Substitutions in a nanobody designed against a Vitrella brassicaformis SKP1 POZ domain protein

The target is an SKP1 component POZ domain-containing protein from Vitrella brassicaformis, and the sequence used may cover only one of its domains. The modelled site combines helical residues with a short strand and nearby loops, and presents a hydrophobic patch with a polar border.

Target sequence: MIKVQSADGELVEIPLEAARRSNVVKGILEGASDESQITLPIDAHLLNMVFHKYCGHYAGREIPVIKPPLQSTDHIGEVLLLEREVLGTADRQELYQVMKAADCLDLQSLLQLTYAAMACHIRFDQTGPAVALSKRSRLVKL

Starting nanobody: EVQLVESGGGVVQPGGSLRLSCVASRITSRNYLMAWYRQTPGNQRDWLATIFDERAINYADSVKGRFTVSRDNAKNTVYLQMNSLRPEDTALYYCRDLKGGYWGQGTLVTVSS

Predicted complex (target, then binder):
Amino acid sequence: MIKVQSADGELVEIPLEAARRSNVVKGILEGASDESQITLPIDAHLLNMVFHKYCGHYAGREIPVIKPPLQSTDHIGEVLLLEREVLGTADRQELYQVMKAADCLDLQSLLQLTYAAMACHIRFDQTGPAVALSKRSRLVKL
Amino acid sequence: EVQLVESGGGVVQPGGSLRLSCVASRITSRNYLMAWYRQTPGNQRDWLATIFDERAINYADSVKGRFTVSRDNAKNTVYLQMNSLRPEDTALYYCRDLKGGYWGQGTLVTVSS
């Protein structure tokens, strides 16, 4: 466990395995003593979502590669369900906050997931009815 | 895309001080993360310090209390104030944009009597 002081002044303890998934935290730890406290500009809630919820879901496992979003509605659904399962953000604003935290921490797998999920939300909002009709046959003769 | 230019390196006697600068071009003032590293020949680059903002600064144990990192966002510049320099601090010093993974070309610091 390592100790992290959050931007909102809370002390959050993070498993070492989870911390090392962040290239930023990993780099700091390589130069720090084992008992060093690290200060991050991230609120405690987001630290818990990133290091306990997301990293806890994949504890002791490799994180799967997130396929890039495609035009298929099946892939959009898969990305959004995965985000719901491993993060369960309350709304897109919280998803965006998690994405900014992943970017700040250079946690590439989470950044990829949150970017993919944001892109899927935007495309789904813009193409909902049109996407539903994307596979229709030509029926104008009828 | 970021280009980083370090400056302020030179030759100094043990116990002396130097101030390094790292100027970032094309960087926007987003949630960017800057770090200082150093490298001796034949070795990996060693992390020295990271600055997120003035409240979130971390130092390697080897330089804690002797080195101070600071930033001037208006100038897109990060500084490394090095005090009580030792011969072991002789190295090529780099700044790094941790978000993008970009490195500067480095500035040489030599500490010798």

Residues are numbered sequentially along each chain, without an antibody numbering scheme. All structures and all statements about binding come from prediction, not measurement.

In the starting model, CDR2 of the binder covers the hydrophobic patch, with T50, F52 and A56 together contacting target V24, I28, T39, L40, P41 and C104. Binder N58 hydrogen bonds to the backbone of the target strand. In CDR1, L33 rests on target V24, and in CDR3, K99 pairs with target D103. From the framework, W47 lies against target I28 and G31, and D61 hydrogen bonds to target S33. Each step makes one substitution in the parent, meaning the best design so far, and is judged against it.

The first step, F52N in CDR2, is expected to reduce affinity. The parent's phenyl ring sits among target V24, I28, L40, P41 and C104, whereas the asparagine variant cannot be placed reliably on the target. A short, polar amide is probably a poor replacement for a broad nonpolar ring in these surroundings.

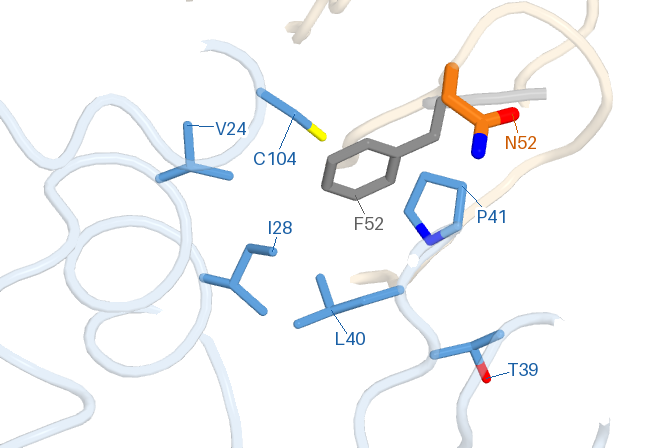
F52N beside target V24, I28, L40, P41 and C104, with the old side chain in gray, the new one in orange and target residues in blue. Here and below, any dashes link polar atoms that lie close in one sampled model; the text counts only contacts that most of the models share.

K99Y, in CDR3, is also expected to reduce affinity. The lysine lies against target D103 and forms a salt bridge with it, and the variant has no dependable binding mode. Tyrosine can donate a hydrogen bond but has no positive charge, so loss of the ion pair is a likely cause.

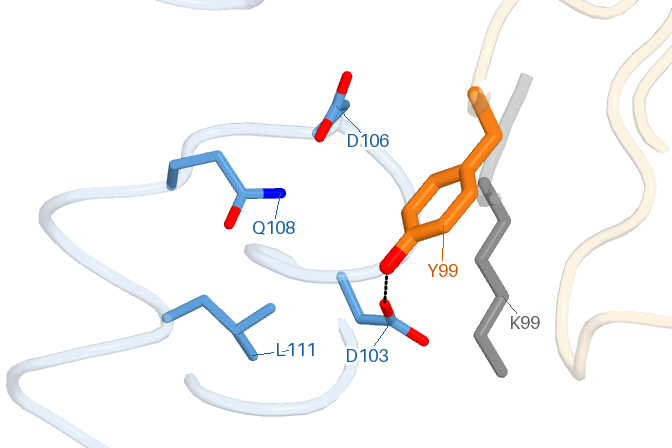
K99Y with target D103, D106, Q108 and L111.

With F52Y, predicted affinity is reduced. Tyrosine keeps the ring that contacts the target's hydrophobic patch, yet the modelled complex becomes uncertain. The only addition is a hydroxyl, which suggests that the space around target V24, L40 and C104 lacks either room or a hydrogen-bonding partner for it.

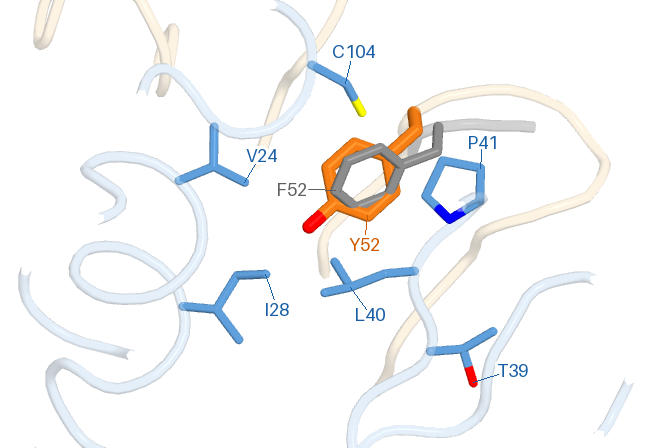
F52Y among target V24, I28, L40, P41 and C104.

Glutamine at the same position, F52Q, is likewise expected to reduce affinity. It reaches further than asparagine, but no well-defined arrangement replaces the contacts of the phenyl ring. All three replacements bring a polar group to a nonpolar surface, which may matter more than their differences in size. The starting design remains the parent.

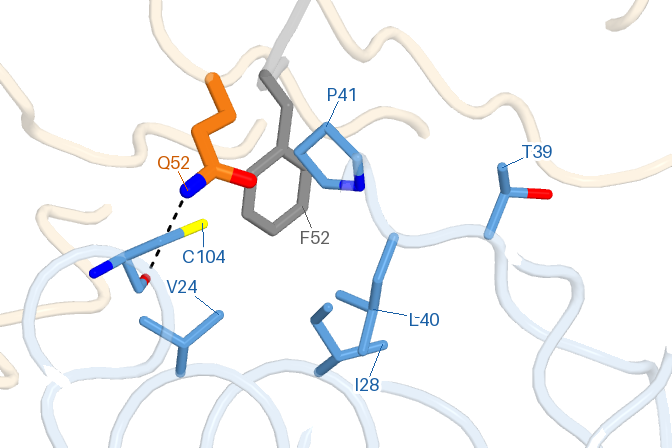
F52Q with target V24, I28, L40, P41 and C104.

L98Q, in CDR3, is expected to enhance affinity and is carried forward. The leucine only grazes target V24, and the glutamine makes similarly light contact with target G27 and I28. These contacts do not explain the gain. One possibility is that an amide suits this loosely packed position better than a hydrophobic side chain with little to bury itself against.

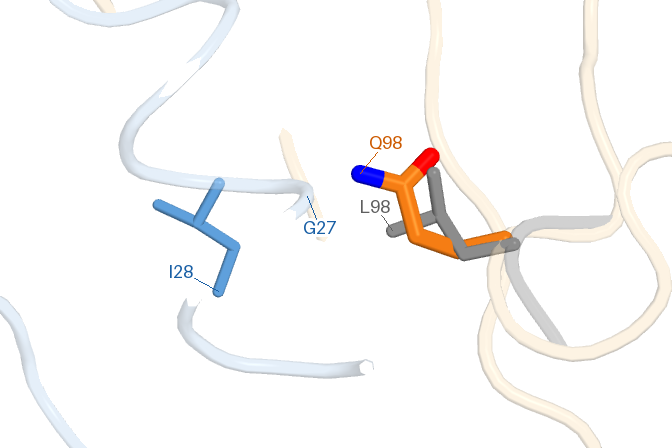
L98Q next to target G27 and I28.

On the L98Q parent, N58D in CDR2 is expected to reduce affinity sharply. The asparagine lies along target I38 and T39 and hydrogen bonds to the T39 backbone, while the variant yields no trustworthy complex. Aspartate has nearly the same shape but trades the amide's hydrogen bond donor for a negative charge. Without a reliable structure, it is unclear how that difference acts in this parent.

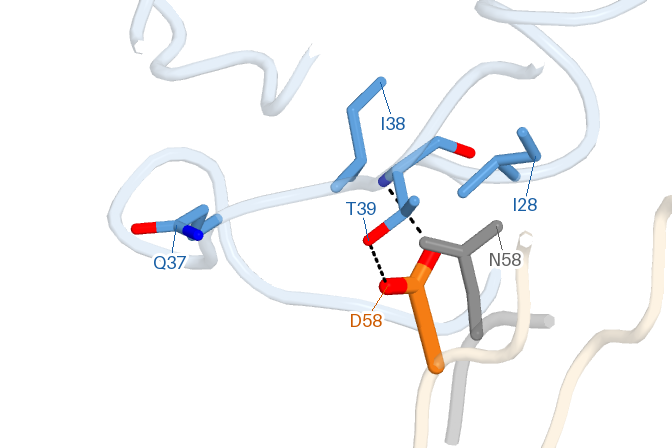
N58D with target I28, Q37, I38 and T39.

The next step, A56P in CDR2, reduces predicted affinity. The alanine fits against target T39, L40 and P41, and with proline the binder's placement is unresolved. Proline removes a backbone NH and restricts the main chain, so it may distort the part of CDR2 that meets the target strand.

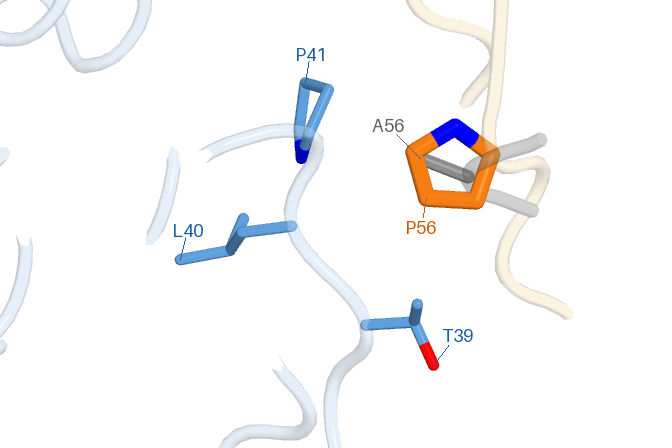
A56P alongside target T39, L40 and P41.

For T50W, also in CDR2, a large reduction in affinity is expected. The compact threonine touches target I28, a residue also contacted by binder W47. The tryptophan variant has no credible docked position, plausibly because an indole is too bulky for this spot and holds the surfaces apart.

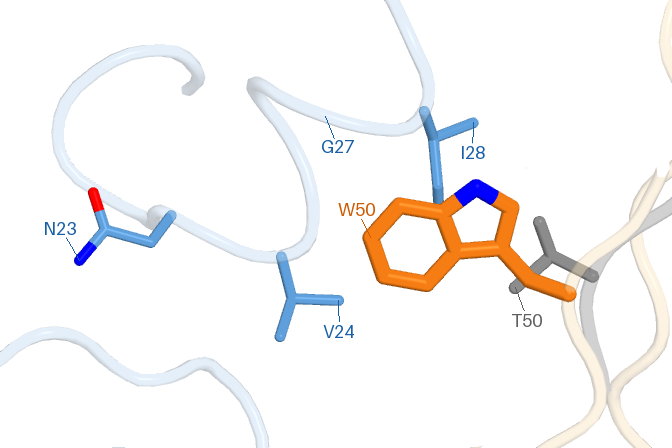
T50W with target N23, V24, G27 and I28.

L33I, in CDR1, is expected to enhance affinity greatly. The leucine contacts only target V24, whereas the isoleucine reaches both V24 and C104, and binder Q98 now also settles against target V24. The two side chains are equal in size and similarly hydrophobic, but isoleucine branches nearer the backbone. The gain therefore seems to come from a better fit to the patch. The parent becomes L33I/L98Q.

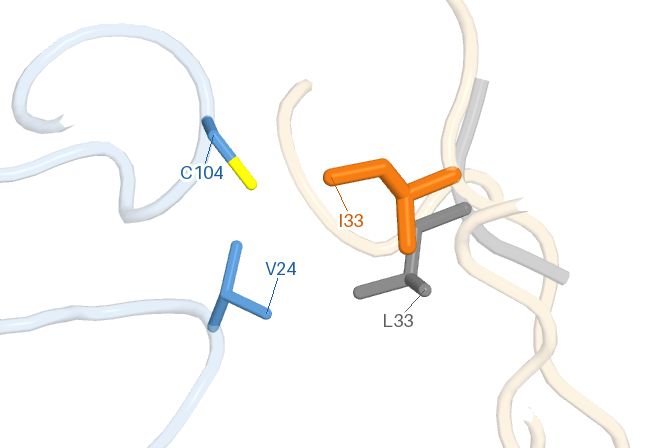
L33I beside target V24 and C104.

N58D, repeated on this parent, is now expected to enhance affinity. The aspartate retains a hydrogen bond to the backbone of target T39 and rests against that residue, where the asparagine rested against I38. Three polar contacts appear elsewhere: binder N31 hydrogen bonds to target D103, binder W47 forms a main-chain hydrogen bond with target G31, and binder R96 makes a salt bridge with target E30. Meanwhile, binder F52 loses contact with target I28, and binder A56 with target T39.

These scattered changes suggest a small shift of the whole binder, which may account for more of the gain than the aspartate's own contacts. The two parents given N58D differ only by L33I, so the predicted effect at position 58 depends on the residue at position 33. L33I/N58D/L98Q is carried forward.

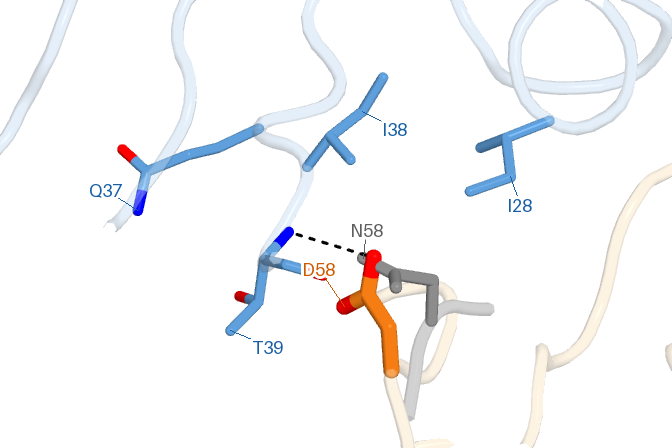
N58D in the L33I/L98Q background, with target I28, Q37, I38 and T39.

In this background, F52N is expected to reduce affinity severely. The parent's ring still contacts target V24, L40, P41 and C104, and the asparagine variant again lacks a reliable placement. The added polar contacts apparently cannot make up for the loss of this hydrophobic center.

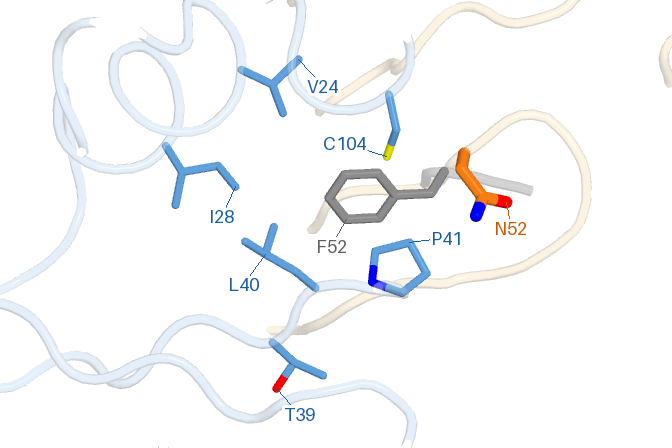
F52N in the L33I/N58D/L98Q background, with target V24, I28, L40, P41 and C104.

A second test of T50W again greatly reduces predicted affinity. The threonine has kept its contact with target I28, and no convincing complex emerges with tryptophan. The same result in two parents supports the inference that space here is limited.

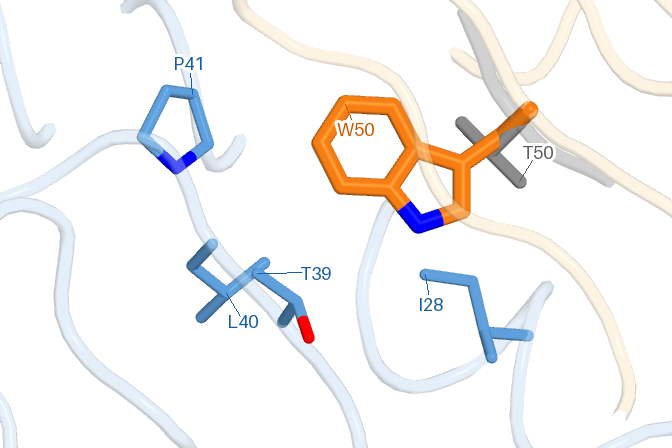
T50W near target I28, T39, L40 and P41.

D58G is expected to reduce affinity by a wide margin. Glycine removes the side chain that lies against target T39, probably along with the hydrogen bond to its backbone, and the binding mode becomes indeterminate. Added main-chain flexibility could also loosen this end of CDR2.

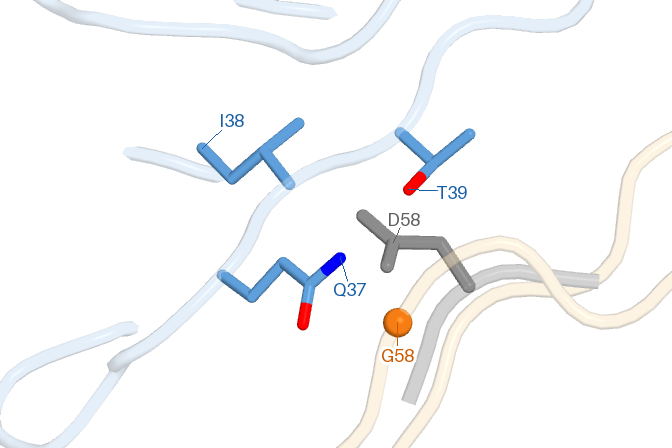
D58G with target Q37, I38 and T39.

In CDR1, N31D brings a steep reduction in expected affinity. The asparagine hydrogen bonds to target D103, and the variant cannot be positioned with any certainty. The likely explanation is that aspartate both removes a donor and places a negative charge beside an acidic target residue.

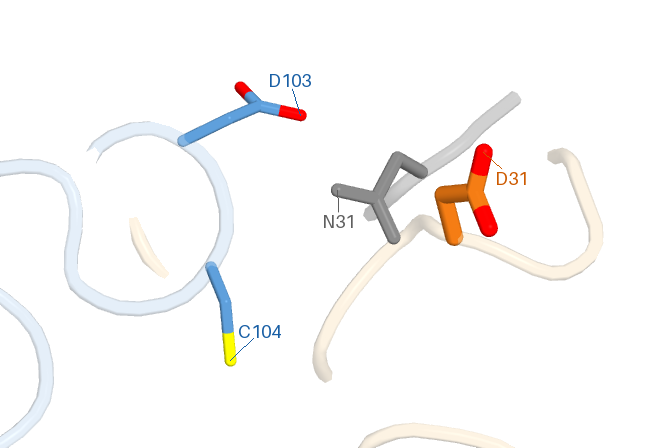
N31D beside target D103 and C104.

R96L, in CDR3, is expected to reduce affinity strongly. The arginine forms a salt bridge with target E30, which the shorter, uncharged leucine cannot do, and the variant's orientation on the target is poorly defined. This suggests that the ion pair helps hold the binder in place.

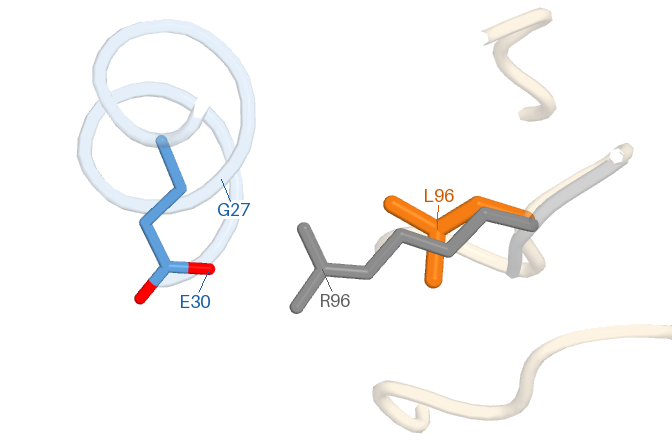
R96L with target G27 and E30.

The best design overall is L33I/N58D/L98Q. Its interface is predicted with confidence, and its expected affinity is greatly enhanced over that of the starting nanobody.

Final nanobody: EVQLVESGGGVVQPGGSLRLSCVASRITSRNYIMAWYRQTPGNQRDWLATIFDERAIDYADSVKGRFTVSRDNAKNTVYLQMNSLRPEDTALYYCRDQKGGYWGQGTLVTVSS

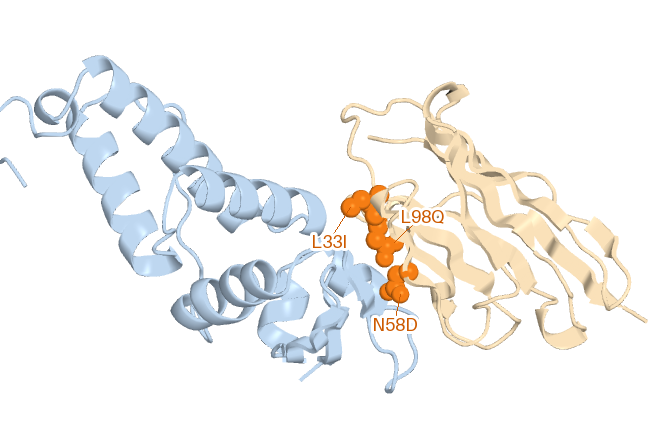
The final complex, with the target in pale blue, the binder in pale orange and the side chains that differ from the start as orange spheres.

For this target, the predictions favor a closely fitted hydrophobic center. Binder F52 covers target V24, L40, P41 and C104, and isoleucine at binder position 33, touching target C104 in the final model, is much preferred to leucine. Small side chains suit the flanks, with binder T50 against target I28 and binder A56 against target P41. Framework W47 extends the packing over target I28, G31 and A32, and framework Y37 hydrogen bonds to the backbone of target G27, although neither is tested by substitution.

Around this center, the predictions favor polar residues matched to the target's acidic groups and accessible backbone. Positive charges at binder R96 and K99 pair with target E30 and D103, respectively, and the neutral amide of binder N31 also engages D103. Glutamine is preferred to leucine at binder position 98, beside target V24 and G27. Binder position 58 does best with a short polar side chain that hydrogen bonds to the backbone of target T39, with aspartate favored over asparagine only once I33 is present. The changes predicted to be unfavorable in the binder are a polar group at 52, even on an aromatic ring, a bulky residue at 50, proline at 56, glycine at 58, a negative charge at 31, and loss of the positive charge at 96 or 99.